Nanobody replacements against a Rap1a/Tai family immunity protein

The nanobody covers parts of two neighbouring helices, the loop that joins them and the edge of a second loop on its target, a Rap1a/Tai family immunity protein from Gammaproteobacteria. This surface mixes nonpolar side chains with polar and charged ones. The binder's CDR2 lies mainly against one helix, and its CDR3 runs along the joining loop. All structures are computed, and every verdict on binding comes from a predicted interface score rather than a measurement.

Target sequence: MKRINPYMLSIAMLLTFSFPSYADGNDLLDNCLAAEKFMDTQEMNNPFGIGVCFGMVQGVRNTMSILGKNKVVEACLPKNGITNGQATRIVVSYLKRNPAILHYDEVLLTMAAFGEAYPCK

Starting nanobody: QVQLQESGGGLVQPGGSLRLSCAASGDTSSVVAMGWYRQAPGHQRELVAVKLKGGFPLYTESVKGRFTISRDNARKMVYLQMNSLKPEDTAVYYCNAQISEEIGGEWEAYTYWGQGTQVTVSS

Structure prediction before any mutation:
């Protein structure tokens, strides 16, 4: 008899939390502020939002790295990568400094944050 | 304060090209996005293209692959290259700047518009 692999169930559950619905920079800021507070204090006031933030910054970074040869992506991320924690702090700082554009899509703003932090020459 | 001046509009045939220019003057150090909007008679003003500080351009669906936004930060210019123009692209095109400034410990948002330049695509 074949048994269901418990790691397959866990992996599927993690994948269902990796990609939030379309949201703007206000939603991204709320989630990533919760993630930053968790990193600083271990306080989990919004565990779902924390997970959404980490998934967003990891997913966007990985996609930009995969697609980075074509002129659409103008960021030169460090060769050894950055942590989700560092990525979260970069995004929070960018969003706090740029209230005029918070109504734009969260993926666009996450990419813009990394492009500002790591410009290509 | 930021002042914006568009140029480069005109009359072209379908399939033709135009390049719009927007010159920014004043204190541009706090500009966080620049873009182009358009308004046809009887319609609301709509986004055409925008480029965020540090980011990549975003286009409305109807112009993807035909229009290209670019910035020259040294010359304080933003451009819209419009190729394969269609009659439905006929509109007044406005340059737009979004400003974020820290004043008294708070981040404030401001929006500035140019006067507009007419683009007419007609046989």
């Amino acid at each position: 008899m074949k048994r269901i692999n418990p790691y397959m169930l866990s992996i599927a559950m993690l994948l269902t939390f990796s990609f939030p619905s379309y949201a703007d920079g206000n939603d991204l800021l709320d989630n990533c502020l919760a993630a930053e507070k968790f990193m600083d204090t271990q306080e989990m006031n919004n565990p779902f939002g924390i997970g959404v933030c980490f998934g967003m910054v990891q997913g966007v970074r990985n996609t930009m790295s995969i697609l980075g040869k074509n002129k659409v992506v103008e960021a030169c991320l460090p060769k050894n990568g950055i942590t989700n924690g560092q990525a979260t702090r970069i995004v929070v700082s960018y969003l706090k400094r740029n209230p005029a554009i918070l109504h734009y899509d969260e993926v666009l703003l996450t990419m813009a944050a990394f492009g500002e932090a790591y410009p290509c020459k | 304060q930021v002042q914006l001046q568009e140029s480069g509009g005109g009359l072209v045939q379908p399939g033709g090209s135009l390049r719009l220019s927007c010159a920014a003057s004043g204190d541009t150090s706090s500009v966080v996005a620049m873009g182009w909007y358009r308004q046809a008679p009887g319609h609301q003003r709509e986004l055409v293209a925008v480029k965020l500080k540090g980011g990549f351009p975003l286009y409305t669906e109807s112009v993807k692959g035909r229009f290209t936004i670019s910035r020259d930060n040294a010359r304080k210019m933003v451009y819209l290259q419009m190729n394969s123009l269609k009659p439905e692209d006929t509109a007044v095109y406005y340059c737009n700047a979004q400003i974020s400034e820290e004043i008294g410990g708070e981040w404030e948002a401001y929006t500035y518009w140019g006067q507009g330049t007419q683009v007419t695509v007609s046989s």

Residues are numbered sequentially along each chain, without an antibody numbering scheme. Each design is made from the best one so far, called the reference, and compared with it.

1. S100V replaces a CDR3 serine that rests against target N98 and P99 and hydrogen-bonds to the backbone of target A100. The design ranks far worse, and the starting nanobody remains the reference. No reliable bound arrangement emerges, so the valine's contacts are unknown. Valine is bulkier than serine and has no hydroxyl, which probably makes it a poor partner for the backbone of the target loop.

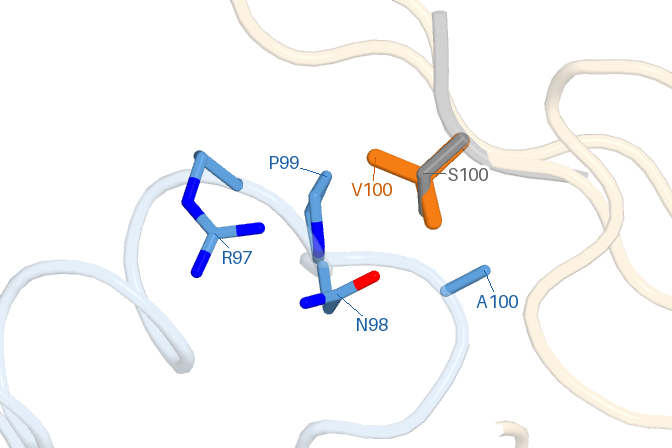
S100V is overlaid on the reference pose near target N98, P99 and A100, with the old side chain gray, the new one orange and target residues blue. Throughout, dashed lines are the polar contacts of just the one model drawn; a bond that most other predictions lack is treated as absent in the text.

2. G54T adds a side chain in CDR2, where glycine only grazes target M111, A112, G115 and E116. The result is a large predicted gain, and this design becomes the reference. The threonine sits against target A112 and E116. Binder F56 gains target A112 and binder Q98 gains target A100, while some contacts lapse, including the salt bridge from binder K51 to target E74. A small side chain may fill space beside the helix or steady a loop that glycine leaves flexible.

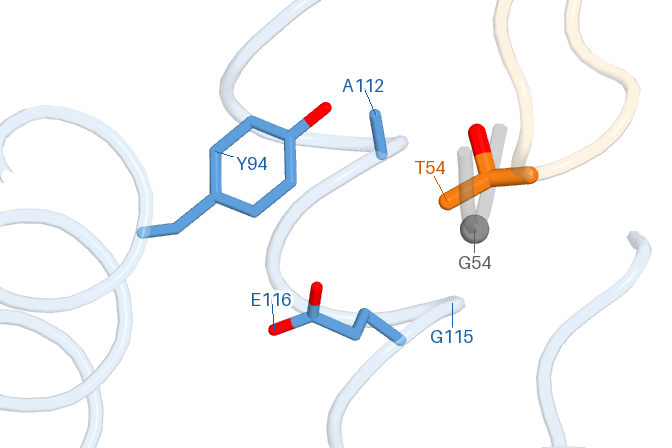
G54T is shown with target Y94, A112, G115 and E116.

3. S100L puts leucine in place of the serine that touches target N98 and P99 and bonds to the target A100 backbone. It is predicted to bind far worse and is dropped. The nanobody cannot be placed on the target with confidence. As with valine, the likely cause is added bulk, the missing hydrogen bond or both.

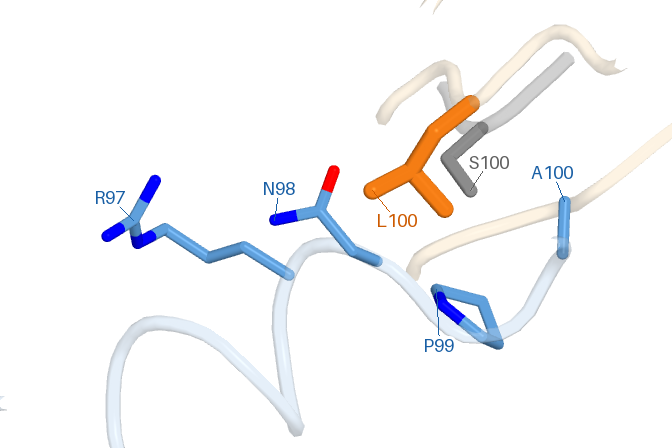
S100L is overlaid on the reference pose beside target R97, N98, P99 and A100.

4. L52R changes a CDR2 leucine that lies against target Y104 and L108. By the score this design is far inferior, so leucine stays. The prediction settles on no dependable complex. The leucine's partners offer an aromatic ring and an aliphatic side chain, and a long, charged arginine is probably costly to bury between them.

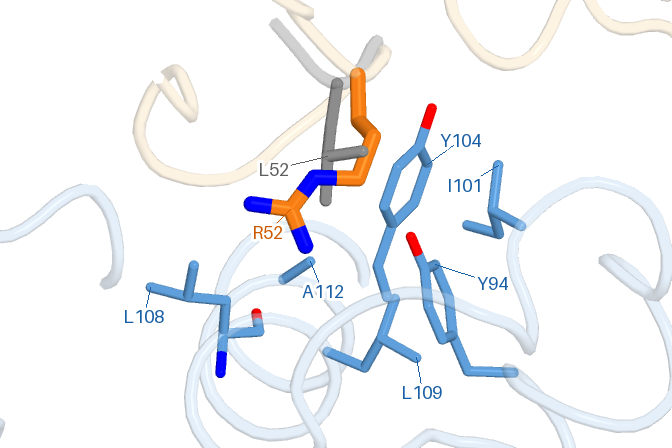
L52R appears among target Y94, I101, Y104, L108, L109 and A112.

5. V32L lengthens a CDR1 residue that makes only glancing contact with target N98, A100 and I101. A large predicted loss follows, and the reference is unchanged. Leucine does press against target N98 and I101, but binder L52 loses target Y104 and binder F56 loses target A112. The larger side chain may make its new contacts at the cost of how well CDR2 sits.

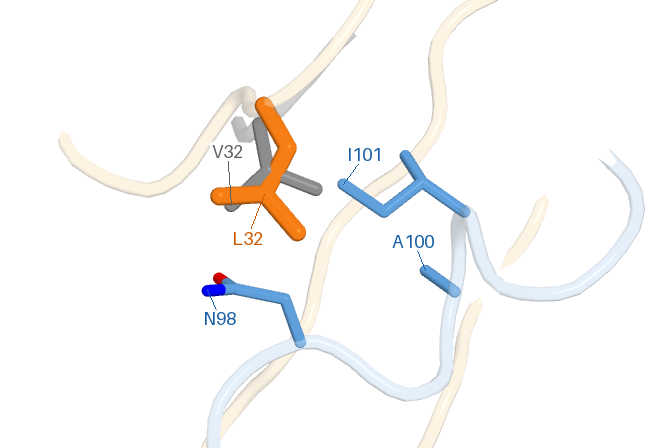
V32L is shown beside target N98, A100 and I101.

6. L58S exchanges a CDR2 leucine in contact with target L108 for a small polar residue. The design ranks about the same and is not carried forward. Serine still meets target L108. Binder T54 gains contact with target G115 and a hydrogen bond to the target A112 backbone, while binder F56 and S100 lose target A112 and P99, respectively. The full nonpolar bulk of leucine seems dispensable here.

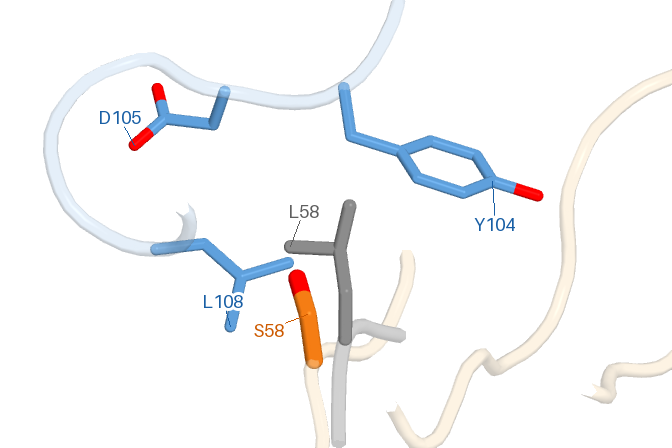
L58S is drawn with target Y104, D105 and L108.

7. S100M places a long, flexible side chain where serine contacts target N98 and P99 and bonds to the backbone of target A100. It ranks far worse than the reference, and serine is kept. Once more there is no trustworthy model of the complex. Methionine is unbranched yet fares like valine and leucine, suggesting that the site depends on small size, the hydroxyl or both.

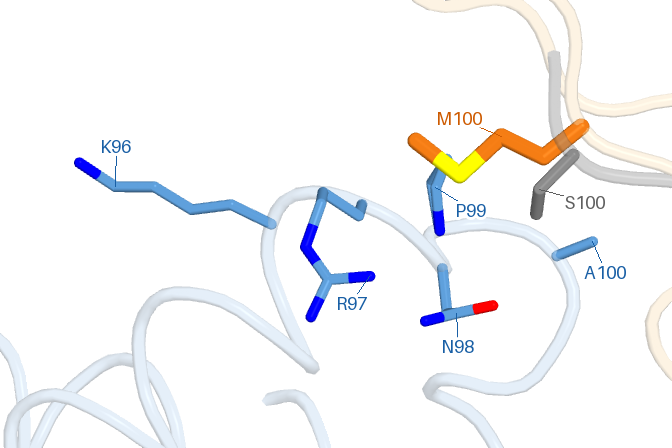
S100M is overlaid on the reference pose near target K96, R97, N98, P99 and A100.

8. Q98F brings an aromatic ring to a CDR3 position where glutamine touches target A100 and I101. The predicted loss is large, and the replacement is discarded. Phenylalanine keeps both partners and also reaches target H103 and Y104, while binder L52 loses target Y104 and binder F56 loses target A112. Although it touches more of the target, a rigid nonpolar ring may crowd a site better suited to a polar group.

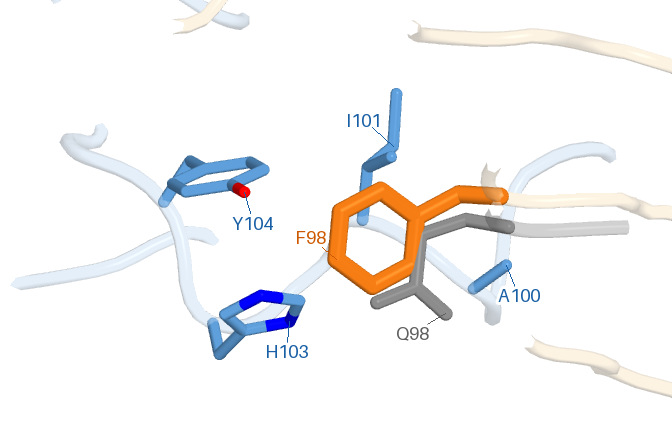
Q98F is shown with target A100, I101, H103 and Y104.

9. Q98V swaps the same glutamine, lying against target A100 and I101, for a short branched residue. This design is predicted to bind far worse, leaving the reference as it is. Valine hardly reaches either partner, and the hydrogen bond from binder framework residue Y37 to target Y104 disappears. New contacts from binder T54 to target E74 and G115 evidently do not compensate. With both a large and a small nonpolar residue disfavored, polarity may be what this position needs.

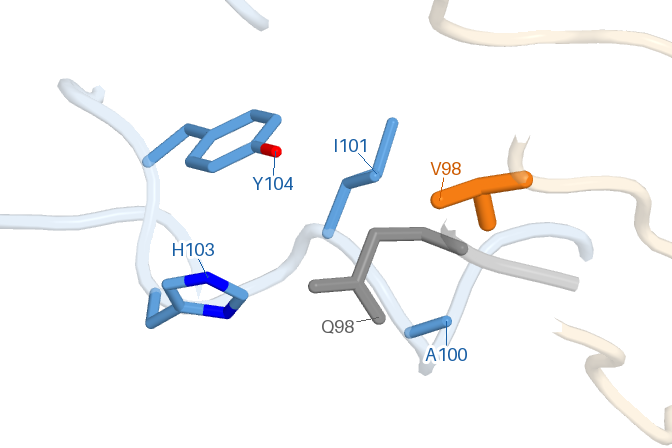
Q98V appears beside target A100, I101, H103 and Y104.

10. F56W enlarges a CDR2 ring that contacts target E74, M111 and A112. The design is inferior by the score, so phenylalanine remains. Tryptophan lies instead against target V72 and V73. The bigger ring may fit poorly beside the helix, with its contacts on the adjacent loop making a weaker substitute.

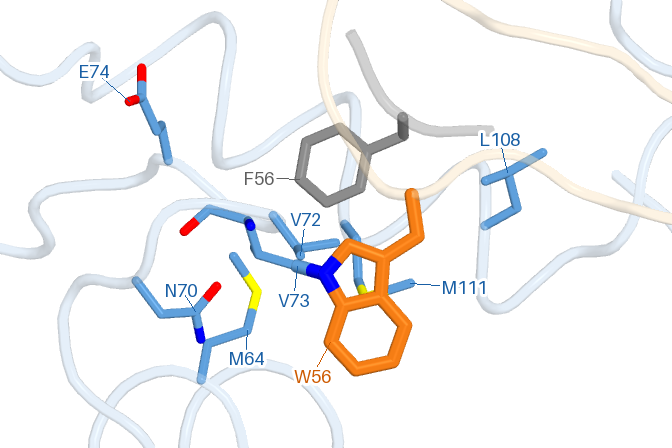
F56W is drawn with target M64, V72, V73, E74, L108 and M111.

11. L58I moves the branch point of the side chain that touches target L108. It ranks far worse and is set aside. Isoleucine contacts target Y104 as well as L108, but binder L52, F56 and Q98 lose target L108, A112 and A100, respectively. Since serine is tolerated here, the trouble is probably shape: a bulky branch next to the backbone may disturb neighbouring residues.

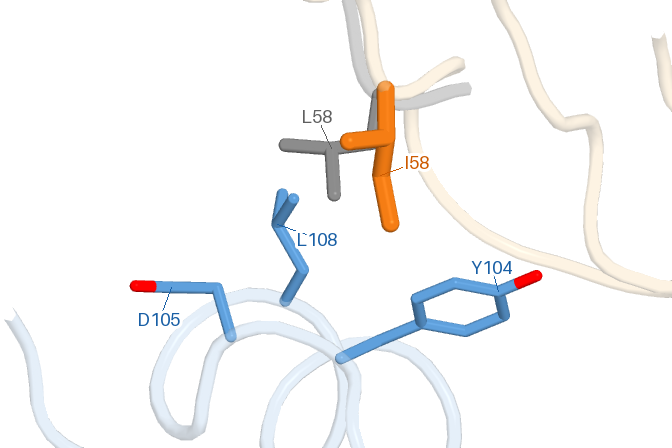
L58I is shown near target Y104, D105 and L108.

12. W107Q replaces a CDR3 tryptophan that spans target K96, R97 and P99. The outcome is a large predicted loss, and tryptophan is retained. Glutamine keeps target R97 and P99 but loses K96, and binder Q98 and S100 lose target A100 and P99, respectively. CDR2 gains contacts, including the salt bridge from binder K51 to target E74. The broad indole face probably covers the proline and the long basic side chains in a way that an amide cannot.

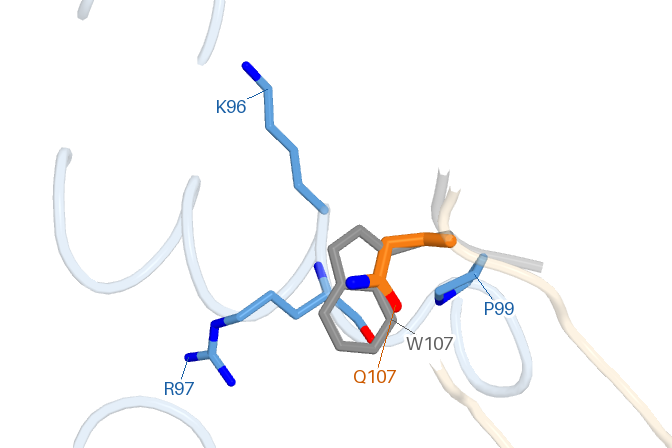
W107Q appears with target K96, R97 and P99.

13. T54S removes a methyl group from the threonine resting on target A112 and E116. Predicted binding is essentially unchanged, and the reference keeps threonine. Serine only brushes target A112. The earlier gain over glycine may therefore owe less to close packing than to having a small side chain that restrains the CDR2 backbone.

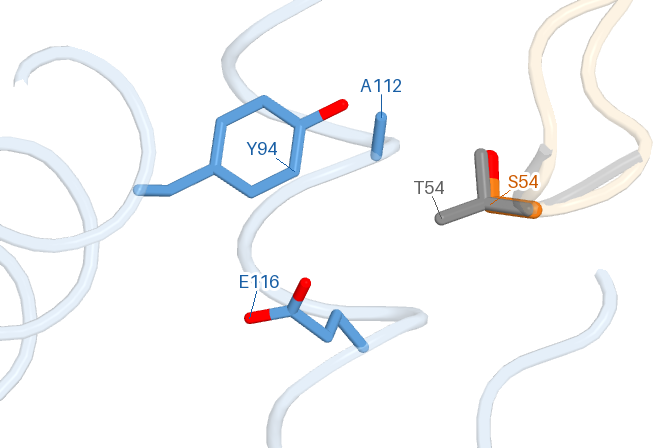
T54S is shown beside target Y94, A112 and E116.

14. P57T changes a CDR2 proline that has only marginal contact with target L108. The design is superior by the score and becomes the reference, now carrying G54T+P57T. Threonine makes equally little contact with target L108. Elsewhere, binder Y37 gains a hydrogen bond to target H103, and binder S100 loses target P99. The local contacts do not explain the gain, though removing the proline ring may let the nanobody settle differently.

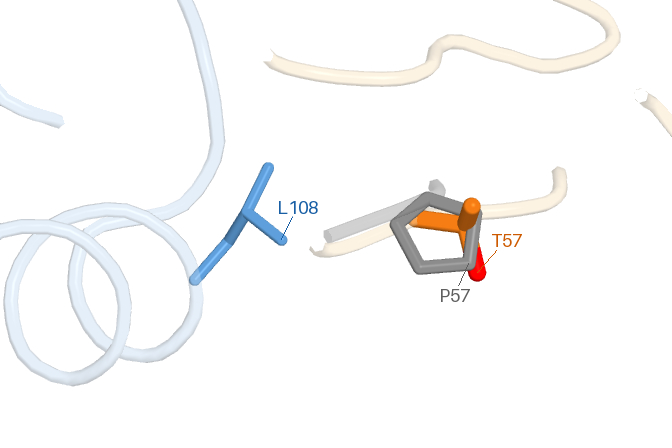
P57T is drawn with target L108.

15. Q98D introduces a shorter, acidic residue where glutamine now touches target A100, I101 and Y104. It ranks about level with the reference, which keeps glutamine. Aspartate holds target A100 and I101 and hydrogen-bonds to target Y104. Binder S100 regains target P99, while binder L52 loses target Y104. Set beside phenylalanine and valine, this suggests a preference for a polar side chain near the target's tyrosine.

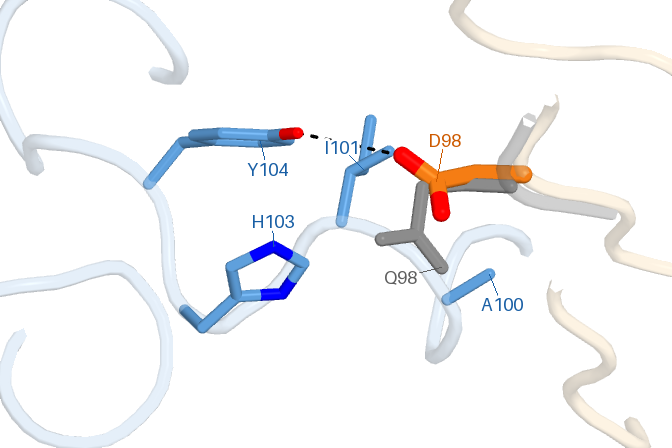
Q98D is shown among target A100, I101, H103 and Y104.

16. F56W is made on the G54T+P57T reference, where phenylalanine contacts target M64, V73, E74, M111 and A112. The design is predicted to bind worse and is not adopted. Tryptophan keeps all these partners, adds target V72 and hydrogen-bonds to the target M111 backbone, so the contacts do not account for the loss. The same outcome on both backgrounds suggests that the smaller ring fits more comfortably.

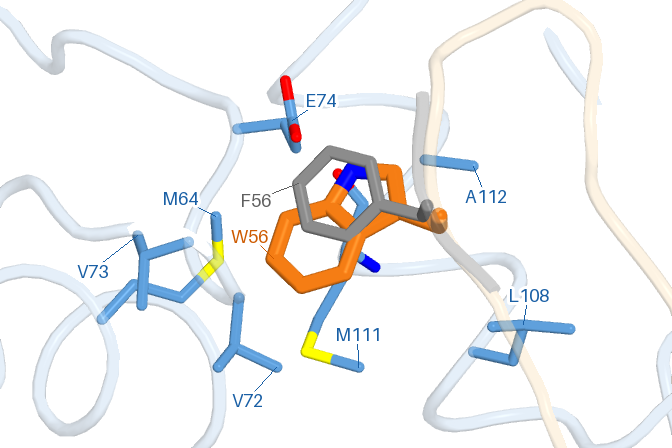
F56W appears with target M64, V72, V73, E74, M111 and A112.

The best design overall is G54T+P57T. It ranks far better than the starting nanobody, and its interface is predicted with confidence.

Final nanobody: QVQLQESGGGLVQPGGSLRLSCAASGDTSSVVAMGWYRQAPGHQRELVAVKLKTGFTLYTESVKGRFTISRDNARKMVYLQMNSLKPEDTAVYYCNAQISEEIGGEWEAYTYWGQGTQVTVSS

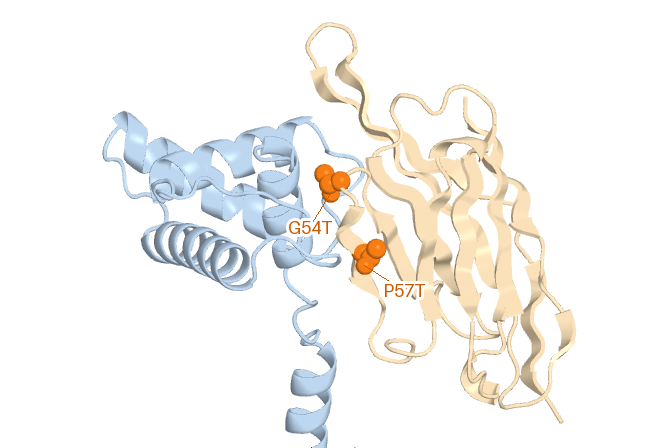
The whole final complex is shown with the target pale blue, the binder pale orange and the side chains from G54T+P57T as orange spheres.

Against this target, the predictions favor a CDR2 that presents well-fitted nonpolar side chains: binder L52 on target Y104 and L108, and binder F56 among target M64, V73, E74, M111 and A112. They prefer threonine or serine to glycine at binder position 54, and threonine to proline at 57, while position 58 accepts leucine or serine. In the final model, binder V32 touches target I101, binder L47 and V50 lie against target Y104, and binder Y37 hydrogen-bonds to target H103 and Y104.

In the binder's CDR3, the predictions favor a polar glutamine or aspartate at 98, a serine at 100 to bond with the target A100 backbone, and a tryptophan at 107 to cover target K96, R97 and P99. The binder changes they disfavor are larger nonpolar residues at 100, phenylalanine or valine at 98, glutamine at 107 and arginine at 52. Even the conservative V32L, F56W and L58I are predicted losses, and a side chain that touches more of this target does not necessarily rank better.